Single and combined substitutions in a minibinder against a DUF3168 domain-containing protein

The target is a DUF3168 domain-containing protein from an unclassified member of the Planctomycetota, and the binder is a 75-residue minibinder.

Target sequence: MNLEQVIHQRWAASETLNALLPAEHVKTGRSFGDPLPYATLTRLKNRTVFRTNAGDALDEVTLRVNVWHDDYDAGRAITEQVKAAFDRSDFALSGGDRVVQMRRTDDSASQHDDGTWQFTIEFLLEIHLPSGT
Starting binder, the first reference: IRTVLIDAREDSSIRFSAEEIAEIERIGPLPRSGVLERNGKSATVPLRADIMRNEDGERALLAIVANPSDLAALQ

Predicted complex (target, then binder):
């Protein structure tokens, strides 16, 4: 399963989003010392919620996107394009796996003491893992 | 019963009767037909269906459309 790689590819292919924050500035996991603006992808939870006797699984993955920016309006604009690019989307992964729905479950913003804005978007992804047969 | 529908257009739905669900549970994911509905139109499409279970034993229906190009004919 190559979820983060496919998210990067879809980010790069989303013309408006990529123009506001290029996929090259989107990091998997924690990132420190990066110049603003940048974004991070963090997989918070990953669990199988349904199985078939044939070996199919439906997994739930919680993905957090943080956007870091020193300007609120610019960070908000990036965040809106992240939602437009990914909310309610459906796409293939490697090995026949498929995100059957990617749904936004949370959206927040906070400002740190140094003036940096952190925009947080959480998605719930339902992923079908087909049986090996 | 909750239905997870794979390889269908957004806003598509499929329904099975209680008798059909019982048959699916008994015979498993063998190829079958189903009636796919979208925007007031319907078509019989080839699909596979199976029963999914969670840790609590609750059931959900998995339905996978076998030929997505047939869905384009509904458009």
């Amino acid at each position: 399963m190559n979820l983060e790689q496919v998210i990067h590819q879809r980010w790069a292919a989303s013309e408006t989003l990529n123009a506001l924050l290029p996929a090259e500035h989107v990091k998997t996991g924690r990132s420190f010392g990066d110049p603003l603006p940048y974004a991070t992808l963090t997989r918070l939870k990953n669990r199988t919620v349904f199985r078939t006797n044939a070996g199919d699984a439906l997994d739930e993955v919680t993905l957090r996107v943080n956007v870091w920016h020193d300007d609120y309006d610019a960070g908000r604009a990036i965040t809106e394009q992240v939602k437009a690019a990914f909310d309610r989307s459906d796409f293939a992964l490697s090995g026949g796996d498929r995100v059957v729905q990617m749904r936004r479950t949370d959206d927040s913003a906070s400002q740190h003491d140094d003036g940096t804005w952190q925009f947080t978007i959480e998605f719930l992804l339902e992923i079908h893992l087909p049986s090996g047969t | 019963i909750r239905t997870v529908l794979i390889d269908a257009r957004e806003d598509s739905s499929i329904r099975f009767s209680a008798e059909e669900i019982a048959e699916i549970e008994r015979i498993g994911p063998l190829p079958r037909s189903g009636v796919l509905e979208r925007n007031g139109k319907s078509a019989t499409v080839p699909l596979r269906a199976d029963i999914m279970r969670n840790e609590d034993g609750e059931r959900a229906l998995l339905a996978i459309v076998a030929n997505p190009s047939d869905l384009a004919a509904l458009q």

Every structure and every verdict on binding below is computed; none of it has been measured in an experiment.

What happens if four binder residues on neighboring strands change together: D50V and N54D on strand 3, A60I and L62R on strand 4? This candidate is predicted to bind far worse, so the reference stays as it is. There, D50 rests on the target's T52, N54 and A60 both sit against its F50, and L62 covers D56 and H128. With the substitutions, the model finds no placement it can trust. Putting a charged arginine in place of oily L62 may be part of the trouble, but the four changes can't be separated.

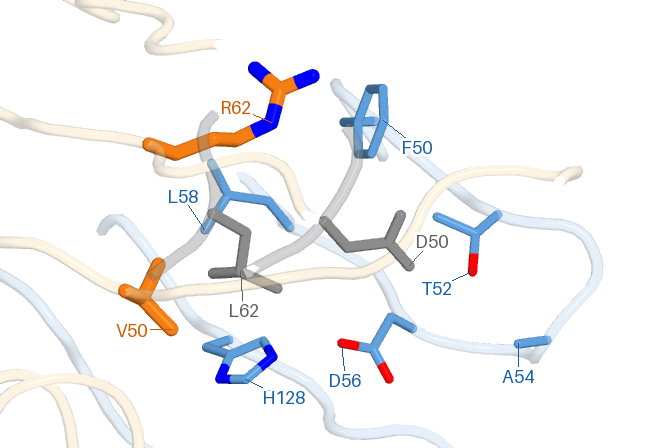
Close-up of L62R and D50V near the target's F50, D56, L58 and H128, with the old side chains in gray, the new ones in orange and the target's residues in blue. These views use one predicted model apiece and draw its polar contacts as dashes; a bond that most other predictions lack is treated as absent in the text.

Can the binder's strand 1 do with a slightly smaller side chain, I6V? Predicted binding is stronger, and the V6 binder becomes the new reference. I6 lies against the target's V100 and H128, and V6 touches the same two residues. The contact list therefore doesn't account for the gain. Valine is just one carbon smaller and equally oily, so a slightly easier fit is a reasonable guess.

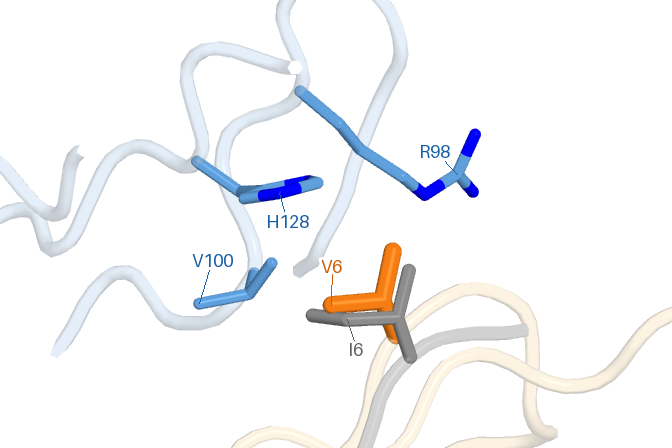
Close-up of I6V beside the target's R98, V100 and H128.

How does the interface respond to P29M in a binder loop together with M52K on strand 3? The candidate scores far below the reference, which is kept. P29 only grazes the target's A54, while M52 is a busy residue, lying across F50, R51, T52 and L58. No reliable pose emerges for the pair. Lysine's charge probably suits the oily surfaces of F50 and L58 poorly, though P29M may also contribute.

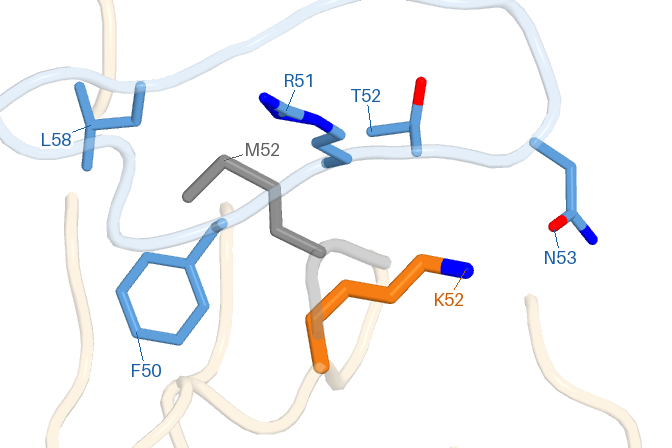
Close-up of M52K near the target's F50, R51, T52 and L58.

What if M52 stays oily, as M52L, while the loop residue R2 becomes oily too, as R2I? The modelled interface deteriorates badly, and the reference is unchanged. R2 forms a salt bridge with the target's E126, and isoleucine has no charge with which to replace it. That loss is a plausible cause. Still, M52L arrives in the same candidate, and without a dependable pose its own effect stays hidden.

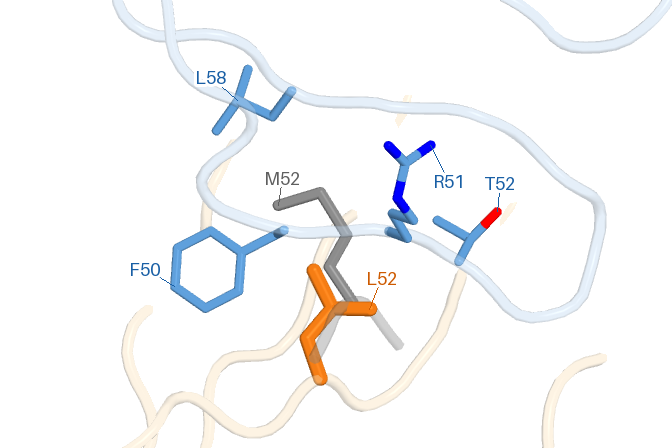
Close-up of M52L with the target's F50, R51, T52 and L58.

Would a shorter polar side chain serve on strand 3, with N54S as the only substitution? It is predicted to bind far worse than the reference, which therefore stands. N54 packs against the target's F50. Serine is also small and polar, yet the model can't place this version with any confidence. Nothing in the contacts explains why so modest a change should cost so much.

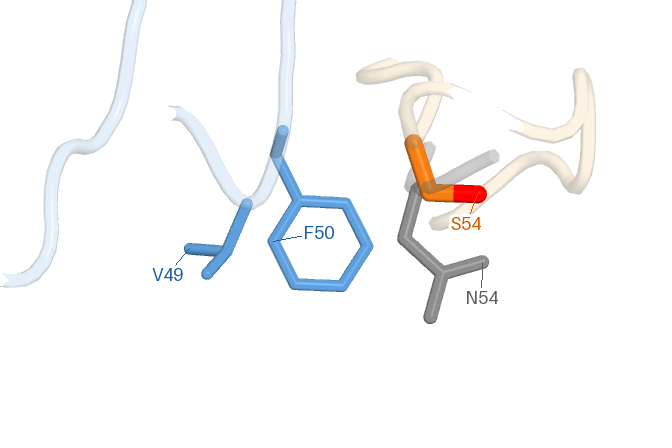
Close-up of N54S beside the target's V49 and F50.

What do R53K on strand 3 and A60W on strand 4 do as a pair? Predicted binding is far weaker, and neither substitution is carried forward. In the reference, the backbone of R53 hydrogen-bonds to the backbone of the target's R51, and A60 sits against F50. The model has no firm position for the altered binder. R53K keeps the positive charge, so the bulk of tryptophan in alanine's place is the likelier problem, but the pairing leaves that unproven.

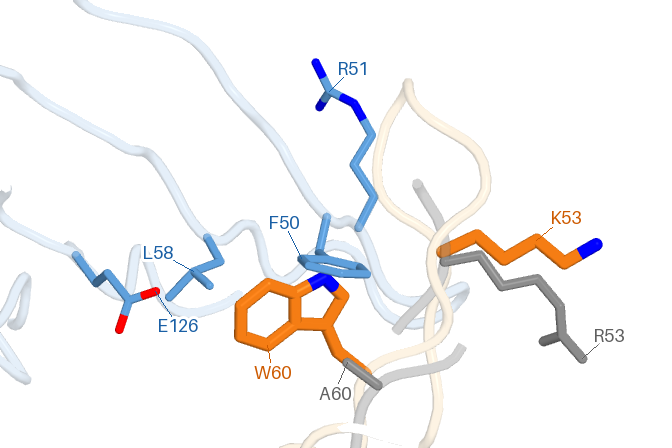
Close-up of R53K and A60W, laid onto the earlier design's pose, near the target's F50, R51, L58 and E126.

Does a new negative charge in a binder loop, A66E, alter anything? Predicted binding is unchanged, and the reference remains in place. A66 has no lasting contact with the target, and neither does E66. A residue this detached from the interface probably has little direct say in binding, even when it gains a charge.

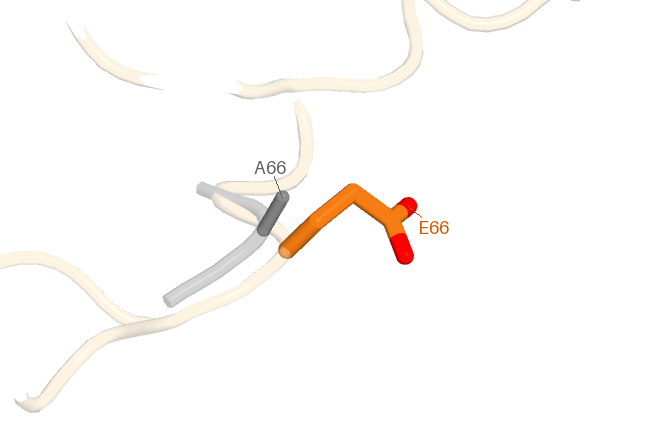
Close-up of A66E, where no target residue is close enough to be drawn.

And if I51 on strand 3 is trimmed by one carbon, as I51V? The candidate scores level with the reference, so the reference is kept. I51 makes only slight contact with the target's R51 and T52, and V51 does just the same. Both side chains are oily and branched, which fits the lack of any predicted difference.

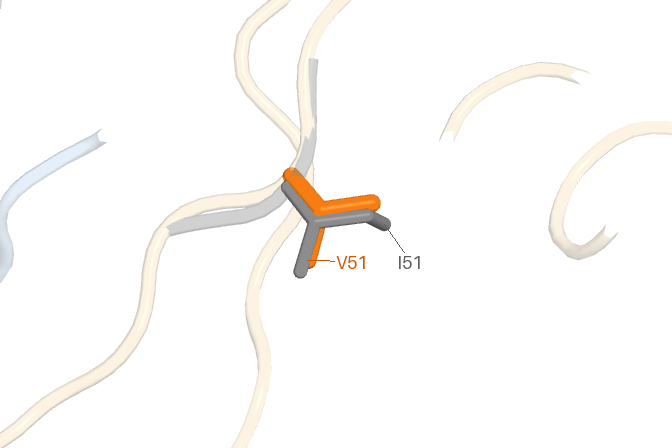
Close-up of I51V, where no target residue is close enough to be drawn.

Could an aromatic ring replace the flexible side chain at the middle of strand 3, with M52Y alone? The modelled interface deteriorates severely, and M52 is retained. The methionine touches the target's F50, R51, T52 and L58 at once. For the tyrosine version, no convincing arrangement appears. Tyrosine is bulkier and stiffer than methionine, and may simply not fit the same space.

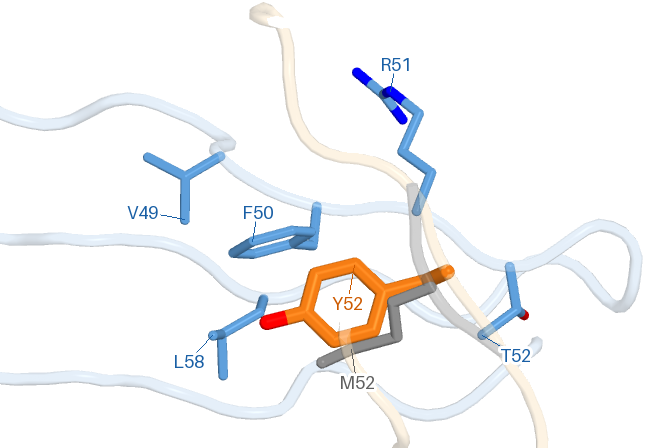
Close-up of M52Y, laid onto the earlier design's pose, near the target's F50, R51, T52 and L58.

What does reversing a charge in the loop after strand 1 do, with E10K? It is predicted to bind far worse, and the reference keeps E10. The contact there is slight: E10 just reaches the target's R88. The computed pose becomes unreliable after the change. Lysine and R88 are both positively charged, so repulsion is a sensible explanation.

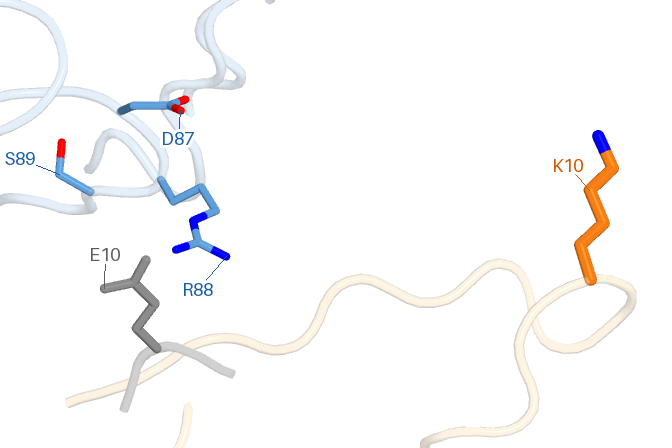
Close-up of E10K, laid onto the earlier design's pose, near the target's D87, R88 and S89.

Suppose position 10 loses its charge instead, as E10S, while strand 3 takes R53Y. Does the pair help or hurt? Predicted binding is improved, and the binder with S10 and Y53 is the new reference. The side chain of S10 hydrogen-bonds to the backbone of the target's R88, where E10 made only slight contact. Y53 keeps the backbone-to-backbone hydrogen bond with R51. The new bond at S10 may explain the gain, though Y53 could share in it.

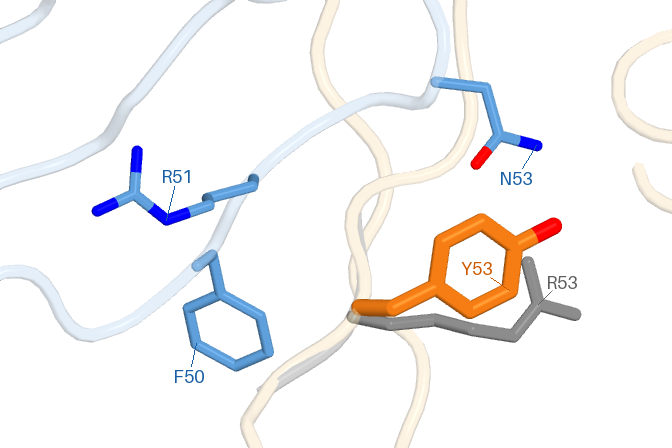
Close-up of R53Y near the target's F50, R51 and N53.

What follows from four substitutions spread across the binder: A8I and S10R in the loop, D50K on strand 3 and L62A on strand 4? The candidate scores far below the reference, which is left alone. A8 barely meets the target's D90, S10 bonds to the backbone of R88, D50 rests on T52, and L62 covers D56 and H128. The model can't settle on how the changed binder sits. S10R would place one positive charge near another, at R88, but any of the four could be responsible.

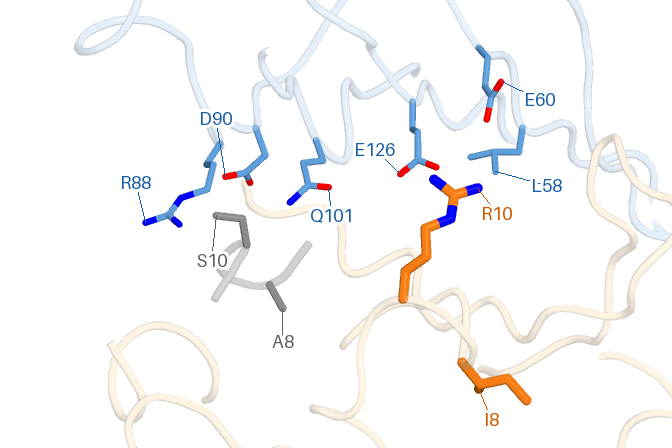
Close-up of S10R and A8I, laid onto the earlier design's pose, near the target's R88, D90 and Q101.

How do M52L and Y53R, side by side on strand 3, compare with the reference? Predicted binding is weaker, though not drastically, so M52 and Y53 stay. This time the pose is clear. L52 touches the same four target residues as M52 did, and R53 keeps the backbone hydrogen bond to R51. Elsewhere, S10 gains a hydrogen bond to the target's D90, while the binder's D7 loses its salt bridge with R98. That lost bridge may account for the drop.

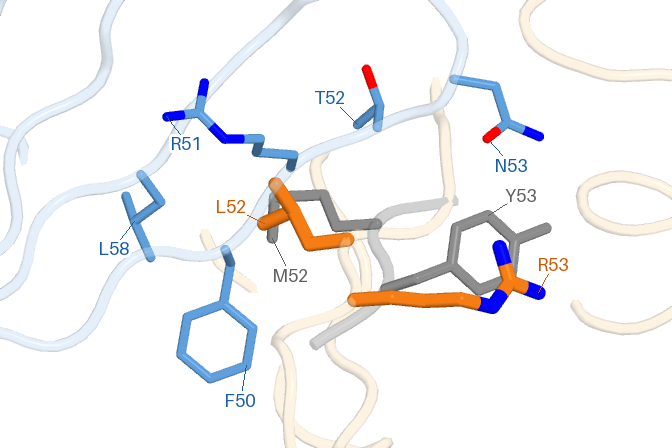
Close-up of M52L and Y53R near the target's F50, R51, T52 and L58.

What does a broader set do: D7F in the loop after strand 1, S42T and N54S on strand 3, and A73P in helix 2? The modelled interface improves by a large margin, and all four substitutions pass into the new reference. D7 had a salt bridge with the target's R98; F7 packs against that same arginine. S54 still rests on F50, while positions 42 and 73 have no steady contact before or after. The binder's R2 gains a salt bridge with E60 and contact with F50, E58 also reaches F50, and M52 lets go of R51. R2's extra charge pairing may help, but no single substitution can take the credit. N54S was predicted to be harmful alone in an earlier reference, so its effect may depend on its surroundings.

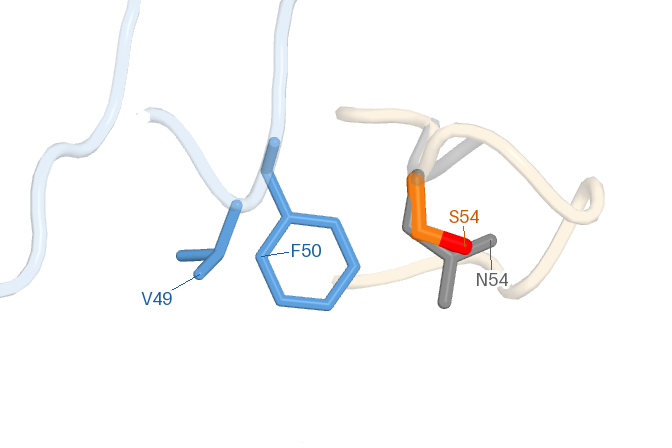
Close-up of N54S beside the target's V49 and F50.

Can two residues facing the target's F50 grow larger together, through S54I on strand 3 and A60Q on strand 4? They are predicted to bind far worse, and the reference keeps its serine and alanine. Both of those small residues sit against F50. With the larger pair, no trustworthy pose is found. Crowding is a fair suspicion, since each new side chain is bigger than the old one, but the two aren't tested apart here.

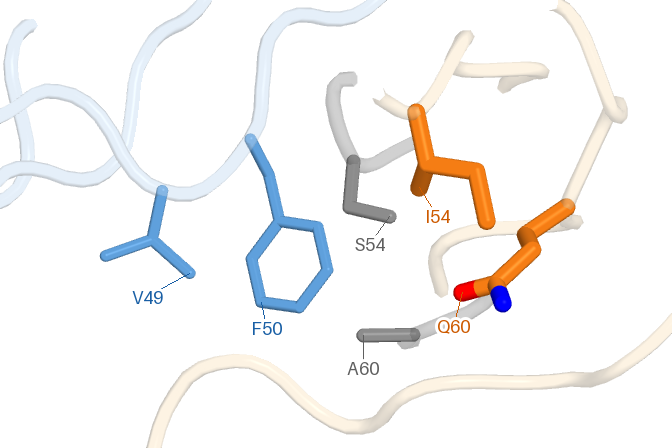
Close-up of S54I and A60Q near the target's V49 and F50.

What about an aromatic partner for F50, using S54F by itself? Predicted binding is far weaker, and S54 remains in the reference. Two aromatic rings can stack well in principle, and S54 already touches F50. The model nonetheless fails to produce a pose worth trusting. Phenylalanine is much larger than serine, so lack of room is the likeliest reading.

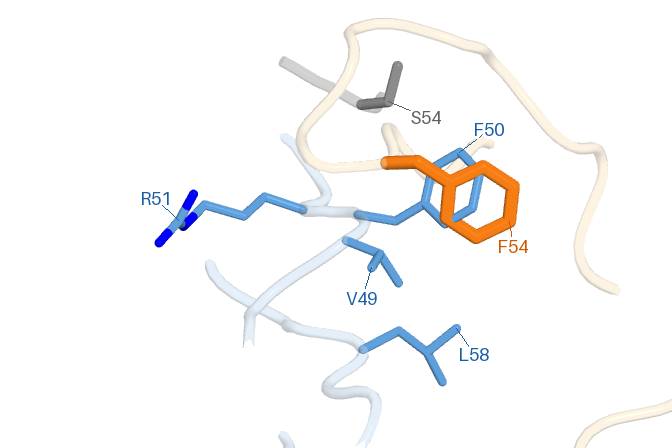
Close-up of S54F, laid onto the earlier design's pose, near the target's V49, F50, R51 and L58.

How does strand 3 take a negative charge at position 51, with I51E? The candidate scores far below the reference, and I51 is kept. That isoleucine has only light contact with the target's R51 and T52, and the altered binder has no dependable pose. The contacts at the interface are too slight to explain so large a fall. Replacing an oily side chain with a charged one may disturb the binder itself.

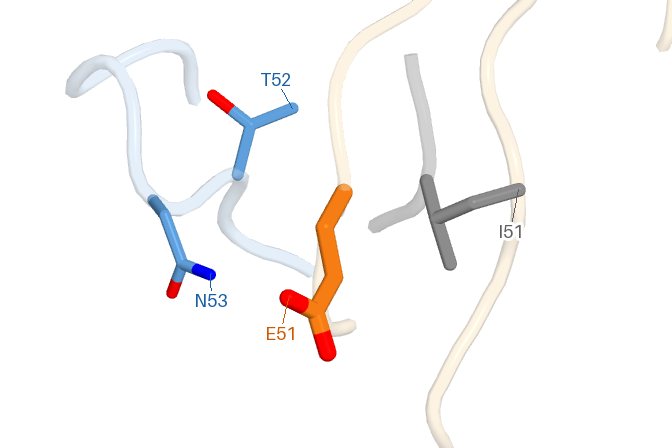
Close-up of I51E, laid onto the earlier design's pose, near the target's T52 and N53.

What is the combined effect of P29M and E55F in loops, M52R on strand 3 and I64L on strand 4? The modelled interface deteriorates greatly, and none of the four is adopted. P29 and E55 have slight contact with the target's A54 and V49, M52 packs against F50, T52 and L58, and I64 lies on H128. The new version can't be positioned reliably. Arginine brings charge to a largely oily contact at position 52, a likely but unisolated cause.

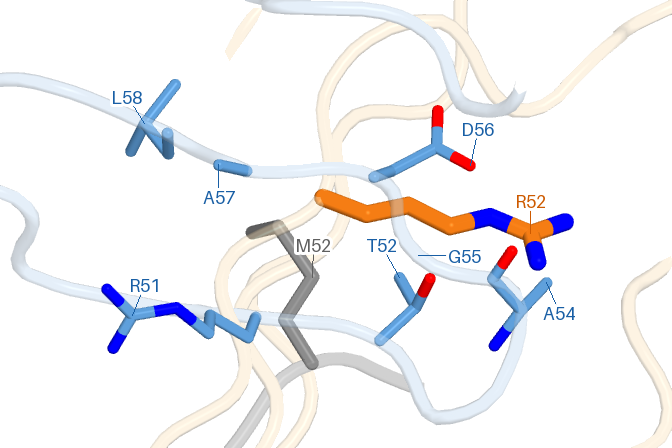
Close-up of M52R, laid onto the earlier design's pose, near the target's R51, T52, D56 and L58.

Would a short, oily side chain do at position 52, with M52V joined by E55V in the adjoining loop? It is predicted to bind far worse, and the reference is retained. M52 reaches the target's F50, T52 and L58, whereas E55 merely brushes V49. Once more, the model offers no confident arrangement. Valine is shorter than methionine and may not reach as far, although E55V could also matter.

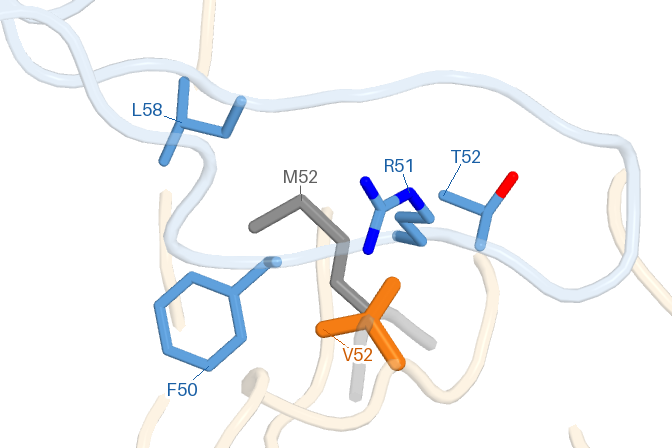
Close-up of M52V near the target's F50, R51, T52 and L58.

The best design overall is therefore the binder that gained D7F, S42T, N54S and A73P on top of I6V, E10S and R53Y. It is predicted to bind far better than the starting design.

Final binder: IRTVLVFARSDSSIRFSAEEIAEIERIGPLPRSGVLERNGKTATVPLRADIMYSEDGERALLAIVANPSDLAPLQ

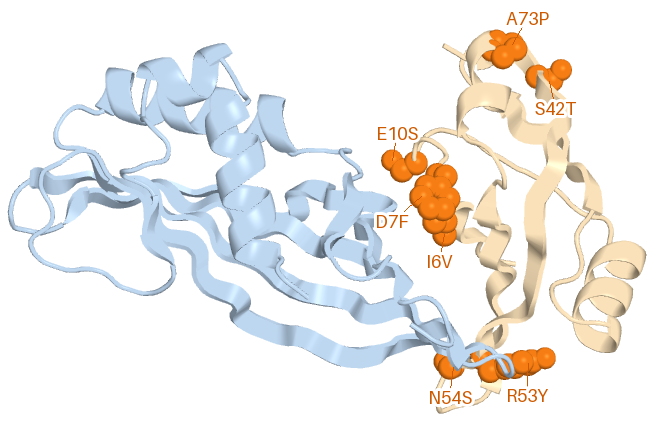
The whole final complex, with the target in pale blue, the binder in pale orange and the side chains that differ from the start as orange spheres.

What the predictions favor for this target is an oily center with well-placed polar contacts around it. On the binder, V4 and V6 cover the target's L58, V100 and H128, and valine is preferred to isoleucine at position 6. M52 needs to be long, flexible and oily: tyrosine fails there alone, while lysine, arginine, valine and leucine all lose in combinations. L62 and I64 add oily contact at H128, though their replacements were never tested singly.

Around the target's F50, small binder residues look safest. Phenylalanine at 54 fails by itself, and every larger residue tried at 60 fails in company. Serine at 54 has a mixed record, losing alone and winning within a group.

Charge needs matching. R2 pairs with the target's E60 and E126, so a positive side chain makes sense there. Near R88, avoid lysine at position 10; serine looks suitable, and in the final model it bonds to Q101. Phenylalanine at 7 appears to suit R98, with the doubt that it arrived alongside three other changes. D50, beside T52, is best left acidic for now, since valine and lysine appear only in losing combinations.

Along strand 3, preserve the backbone bond between position 53 and the target's R51, and keep position 51 oily: valine is tolerated, glutamate is not. Positions without steady contact, such as 66, offer little predicted gain.